User: A phenylalanine on one strand of the target, a HIRAN domain-containing protein from Methanobrevibacter, touches both helices of a 91-residue minibinder. How do replacements in the binder affect this interface?

The target is: MVDFSEMFITVNGTSFFHGVKPFQIGSILKLVKDPENLHDGEAIKVLMRYAGQVGFVANSPKTVAKGAMSAGRIYDKIMNPDYAKVRFIFKDSIIAQVLSHDELEQEKSDENSDVNKI

The starting binder is: SESLEELERRLEEEQANLKIDIKLDPKRKKHIKSFLKGVGEAGEAGEDPEKVRKVAGVVEGALEMIKQQHPDNKVELKEVTAELKATRKLL

A model of the two together, with the target as the first chain:
Amino acid sequence: MVDFSEMFITVNGTSFFHGVKPFQIGSILKLVKDPENLHDGEAIKVLMRYAGQVGFVANSPKTVAKGAMSAGRIYDKIMNPDYAKVRFIFKDSIIAQVLSHDELEQEKSDENSDVNKI
Amino acid sequence: SESLEELERRLEEEQANLKIDIKLDPKRKKHIKSFLKGVGEAGEAGEDPEKVRKVAGVVEGALEMIKQQHPDNKVELKEVTAELKATRKLL
């Protein structure tokens, strides 16, 4: 039985870090709320194993992918930290799906999962 | 003549541009098909139709972006597109 989440995010700001190079389909992303961000009180940082920060969750209607949730819409619906999985990669953006509770527990039970290593 | 450092930077830019390969590879295609199968199974198992519809909408948007990246992608995604349409009709 496949458990799935309806919560998708867009990762942008990648050019300020490593570009889209670190992202692969299925990669685990760590989402960390950044309430002290001087430019956006709803900012959510996106981190990956080995790469550190790789971007932010997009928070503008002009950068959020069709059907995805902006950082502001998802801020109070996720944990700190929370985790997502890369589903689609484009030239300058990534679409990722926030892990459901069951998916996260399954990932945590696998000691080799990046959830346990970010 | 170009310094070694300038040449290395230019090569890195060319590799970055080549890495932005707009053709759909078999691994991405397999992932999309597997993901859609899971969405369909959730719908058949009685998952909230609005939730399933939202997820299918995100997939549709992503497929349109992939199809625009290369002419071959439209052909390669023909089956996936049909599966998406069938999945949406169950809702």

Reply: That ring is the target's Phe88, contacted by binder Ile32, Val59 and Ala62. All structures and outcomes here come from prediction, not measurement.

User: Take arginine in place of binder Gly38 and proline in place of Ile66. The glycine grazes target Val2, and the isoleucine brushes Phe88 and Phe90.

Reply: This variant scores far below the starting design, with no reliable pose. Proline may disrupt the second helix, or arginine may crowd the first; their effects cannot be separated.

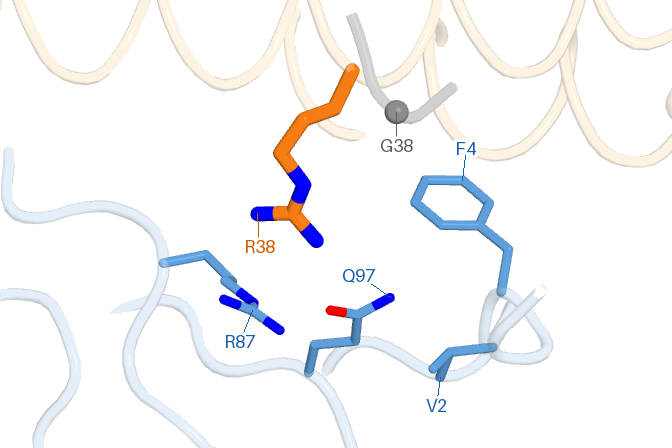
Arginine in place of Gly38 near target Val2, Phe4, Arg87 and Gln97, with the old side chain gray, the new orange and target residues blue. Only one of the repeated predictions is pictured each time, with dashes for its possible hydrogen bonds; the text follows the consensus of the predictions, so the two can differ.

User: What about arginine in place of binder Glu41, which lightly touches target Val2?

Reply: The modelled interface deteriorates sharply, leaving the binder's position uncertain. Charge reversal may matter, but so faint a contact explains little.

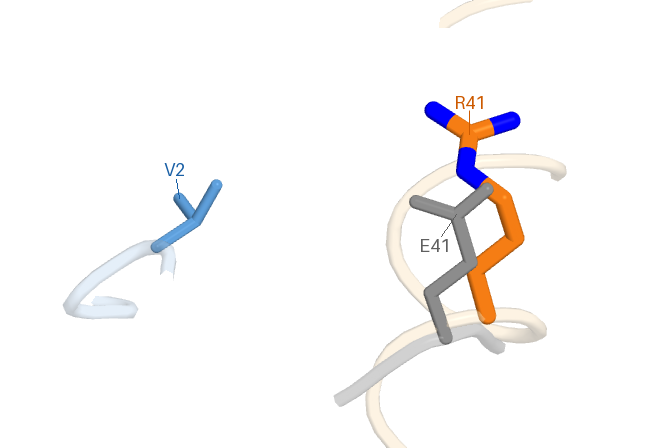
Arginine in place of Glu41, beside target Val2.

User: And aspartate in place of Gly57 with threonine in place of Val59, in the binder's second helix? The glycine has no steady contact; the valine rests on target Phe88.

Reply: The pair scores above the start and becomes the parent sequence, on which further replacements build. Thr59, shaped like valine, still meets Phe88, while Asp57 finds no lasting partner. The pose shifts: binder Lys54 forms a salt bridge with target Glu6, Ile22 meets target Lys91, and Ile66 settles against Phe90. These additions probably help, though neither replacement can be credited alone.

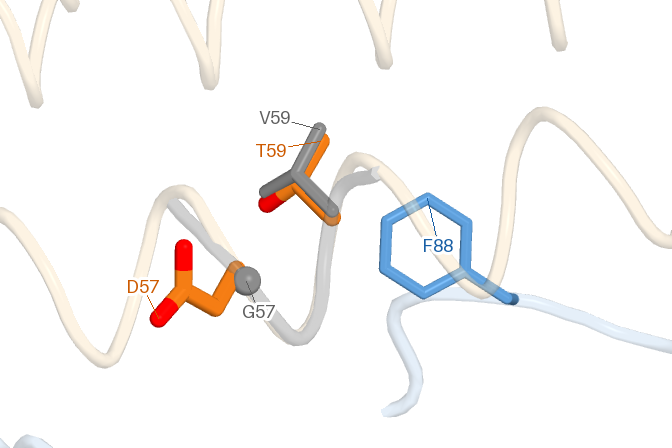
Threonine in place of Val59 and aspartate in place of Gly57, with target Phe88.

User: How does lysine in place of the binder's Arg88 fare? That arginine has no regular contact with the target.

Reply: It scores below the parent sequence. The pose moves, yet lysine finds no partner either, so direct contacts do not explain the drop.

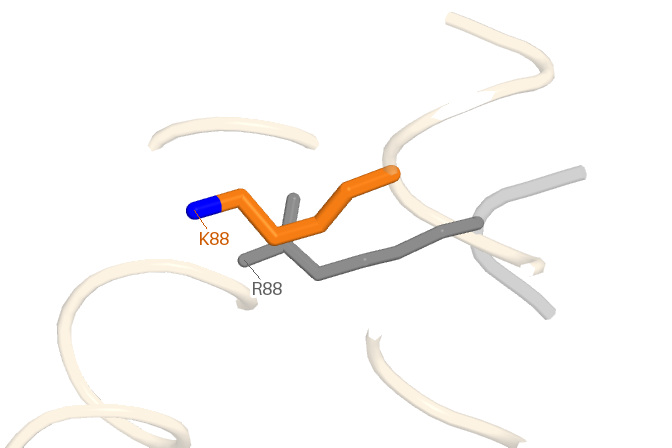
Lysine in place of binder Arg88, with no target residue close enough to draw.

User: Consider proline in place of Lys27 and histidine in place of Lys29. Neither binder lysine consistently touches the target.

Reply: Together they score far below the parent sequence, and no dependable pose emerges. Proline, lacking a backbone amide hydrogen, could disturb the first helix, but the pair cannot establish that.

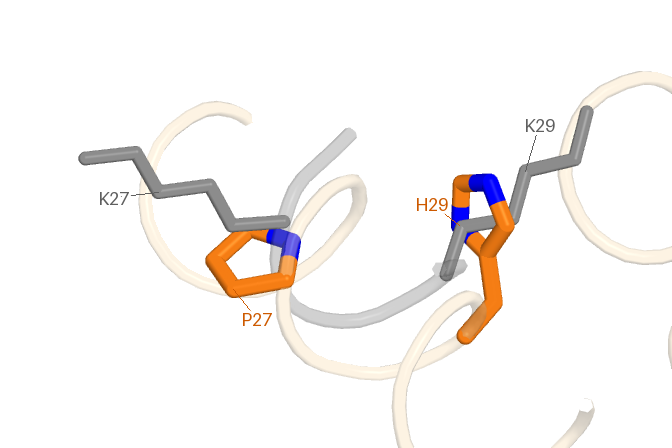
Proline in place of Lys27 and histidine in place of Lys29, with no target residue nearby.

User: What about histidine in place of Lys29 alone?

Reply: The modelled interface deteriorates severely, again without a settled pose. Histidine therefore suffices for a large loss, perhaps because it favors a helix less than lysine does.

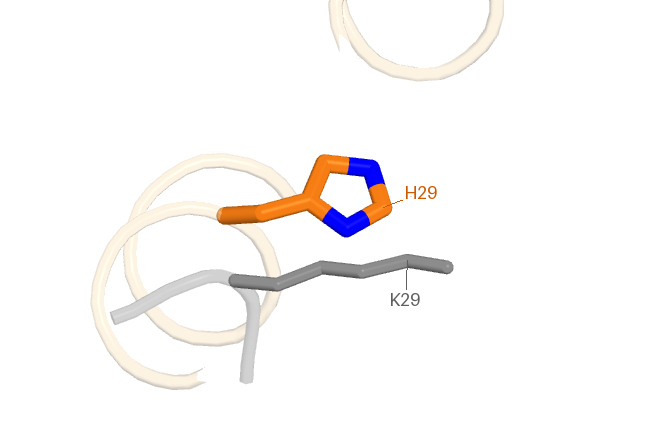
Histidine in place of Lys29, with no target residue nearby.

User: And proline in place of Lys27 with lysine in place of binder Arg88, both outside the steady contacts?

Reply: This scores far below the parent sequence and cannot be placed confidently. Lys88 alone costs less, suggesting that proline adds harm.

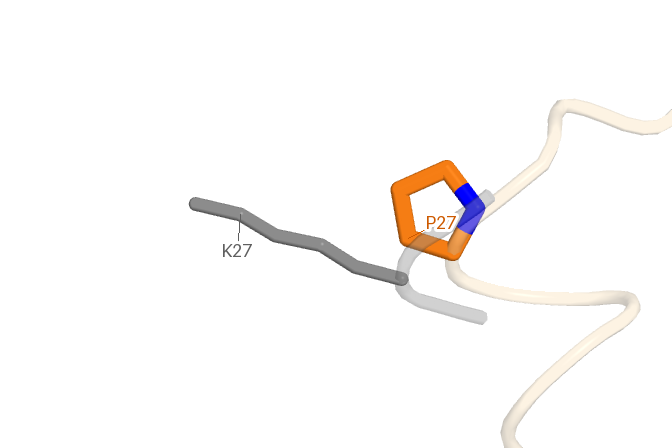
Proline in place of Lys27, with no target residue nearby.

User: Gly46, in the loop between the binder's helices, has no stable target contact. What does alanine in its place do?

Reply: The modelled interface deteriorates greatly. Ala46 reaches target Phe4, and binder Met65 meets target Ala65, but in the shifted pose binder Ala42 leaves Phe4, Val55 leaves Glu6, and the Lys54 salt bridge breaks. The turn may need glycine's backbone freedom.

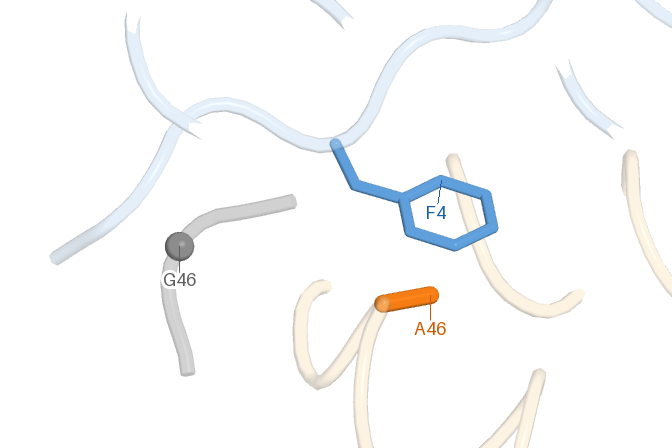
Alanine in place of Gly46 beside target Phe4, with the old binder laid onto the new pose.

User: What about aspartate in place of binder Phe35, which lies against target Phe8 and Arg87?

Reply: The variant scores far below the parent sequence, with no trustworthy pose. Aspartate might pair with arginine, but likely cannot make up for the ring's broad nonpolar surface.

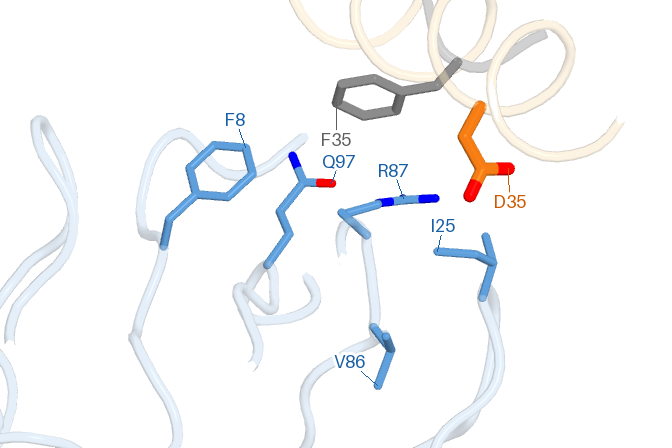
Aspartate in place of Phe35, laid onto the earlier pose near target Phe8, Arg87 and Gln97.

User: And tyrosine in place of binder Lys54, which leans on target Glu6 and forms a salt bridge with it?

Reply: Here the modelled interface deteriorates heavily, and the pose is unresolved. Neutral tyrosine cannot supply the charge pairing, a plausible cause.

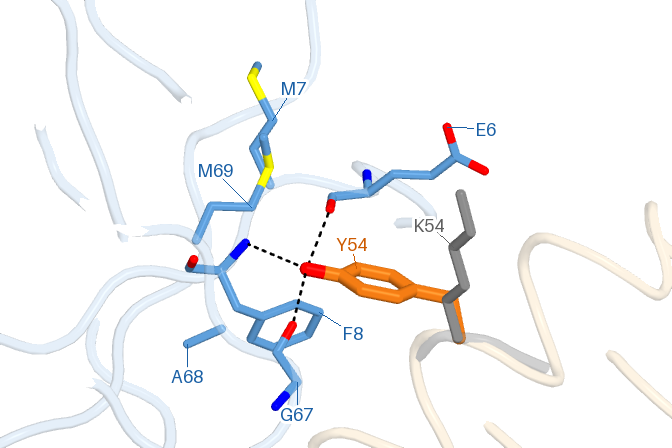
Tyrosine in place of Lys54, near target Glu6, Phe8 and Gly67.

User: How does glutamate do in place of Phe35, the binder ring against target Phe8 and Arg87?

Reply: It scores far below the parent sequence and yields no convincing pose. Both acids fare poorly, suggesting that this spot prefers nonpolar packing to negative charge.

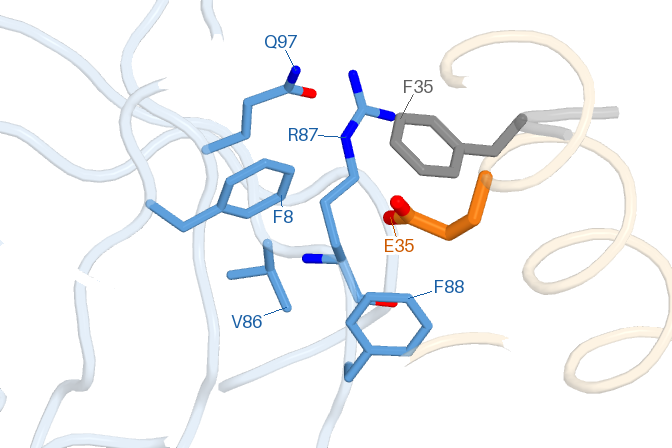
Glutamate in place of Phe35, laid onto the earlier pose near target Phe8, Arg87 and Phe88.

User: What about lysine in place of Pro71, in the binder's second helix? The proline has no steady target contact.

Reply: The modelled interface improves greatly, and this variant becomes the parent sequence. Lys71 has no steady partner either, but the pose shifts. Binder His31 gains target Phe88, Ile32 gains Phe90, and Asp21 takes over from Ile22 at Lys91, while Ala42 loses Phe4. Removing proline may let the helix run more regularly and seat the binder better.

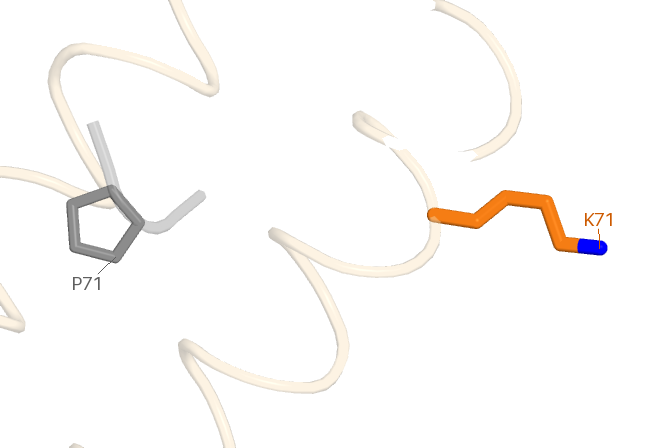
Lysine in place of Pro71, with the old binder laid onto the new pose and no target residue nearby.

User: Take serine in place of binder Arg28 and methionine in place of Lys51. The arginine hydrogen-bonds to target Ile89's backbone. The lysine pairs with Asp3, lies against Phe4 and hydrogen-bonds to its backbone.

Reply: This scores far below the parent sequence, without a secure pose. Serine is probably too short, and methionine lacks lysine's charged, hydrogen-donating tip; either could be responsible.

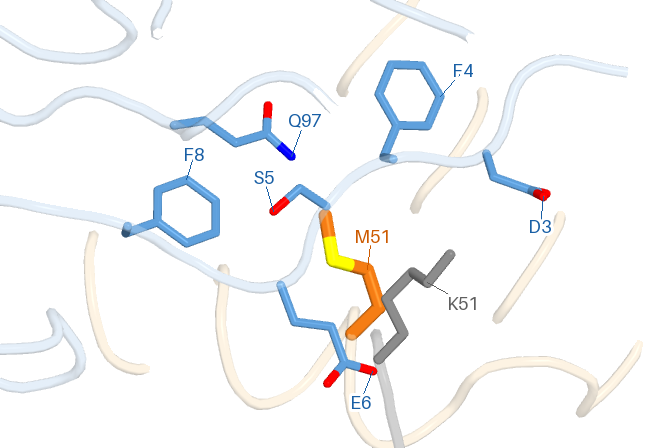
Methionine in place of Lys51, near target Asp3, Phe4 and Glu6.

User: And tyrosine in place of Arg28 alone, at that bond to target Ile89?

Reply: The modelled interface deteriorates drastically, and the placement becomes doubtful. A rigid ring presumably cannot reach the backbone as flexible arginine does.

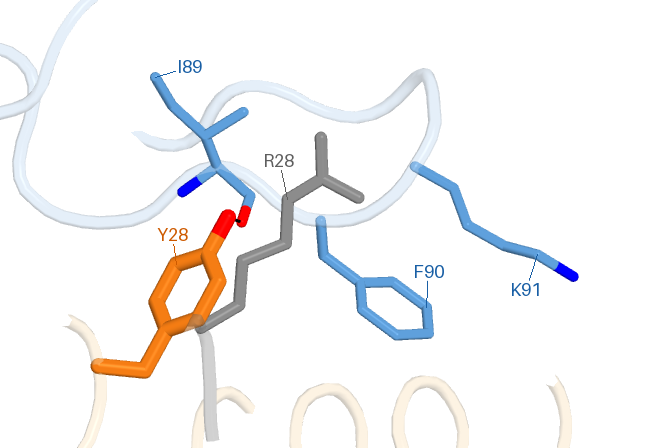
Tyrosine in place of Arg28, near target Ile89, Phe90 and Lys91.

User: What about phenylalanine in place of binder Ala62, which sits against target Phe88?

Reply: It scores far below the parent sequence, with no credible pose. The helix likely lies too close to Phe88 to admit another ring.

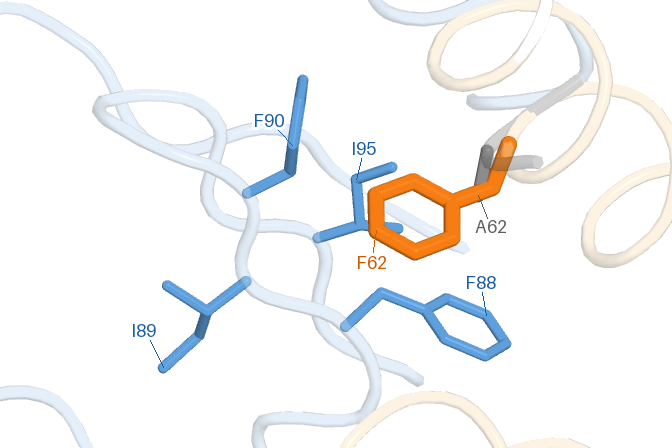
Phenylalanine in place of Ala62, near target Phe88, Phe90 and Ile95.

User: Consider phenylalanine in place of binder His31 and methionine in place of Val55. The histidine touches target Ile25 and Phe88 and hydrogen-bonds to Arg87's backbone; the valine nestles against Phe4 and Phe8.

Reply: The modelled interface deteriorates steeply, leaving no firm pose. Phenylalanine cannot make that hydrogen bond, and methionine may overfill valine's space, but neither is tested alone.

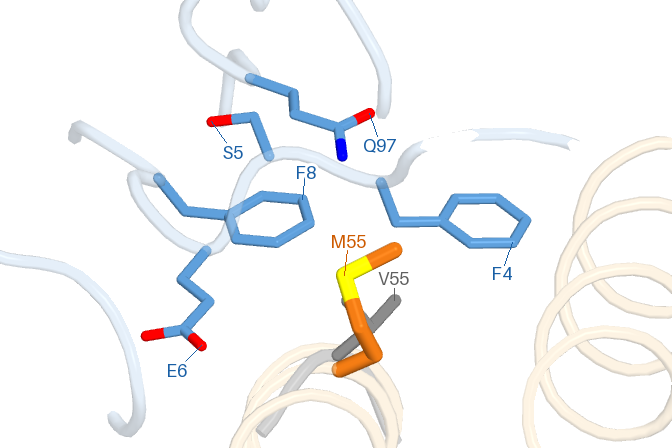
Methionine in place of Val55, near target Phe4, Glu6 and Phe8.

User: Which design comes out best overall?

Reply: The one carrying Asp57, Thr59 and Lys71, which scores far above the start and has a confidently predicted interface.

Its sequence is: SESLEELERRLEEEQANLKIDIKLDPKRKKHIKSFLKGVGEAGEAGEDPEKVRKVADVTEGALEMIKQQHKDNKVELKEVTAELKATRKLL

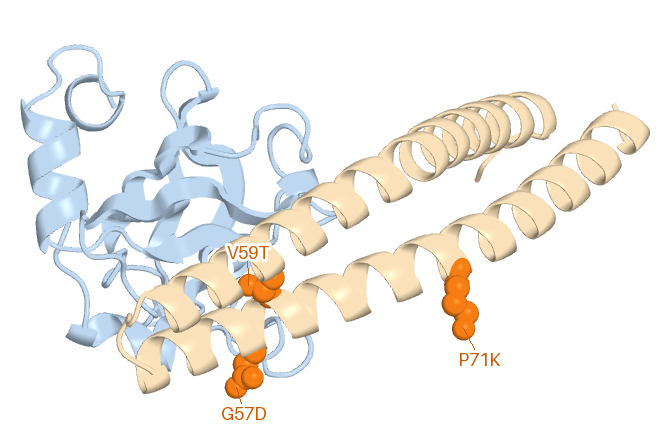
The final complex, with the target pale blue, the binder pale orange and side chains that differ from the start as orange spheres.

User: So what does this target want from a binder?

Reply: The predictions favor close packing over its phenylalanines. Binder His31, Ile32, Phe35, Thr59 and Ala62 surround target Phe88; Val55 and Val58 cover Phe8; and Ile32, Met65 and Ile66 meet Phe90. Position 35 appears to need a large nonpolar side chain, and 62 a small one.

Around that core, they favor positive charges at binder 51 and 54, facing target Asp3 and Glu6, and hydrogen bonds from Arg28 and His31 to the target's backbone. Binder Gln69, Asn73 and Glu76 engage target Lys91, though no variant tests them.

They disfavor acids at binder 35, the rings tried at 28, 54 and 62, arginine at 41, histidine at 29 and lysine at 88. Backbone shape seems to matter too: glycine is preferred to alanine at 46, and lysine to proline at 71.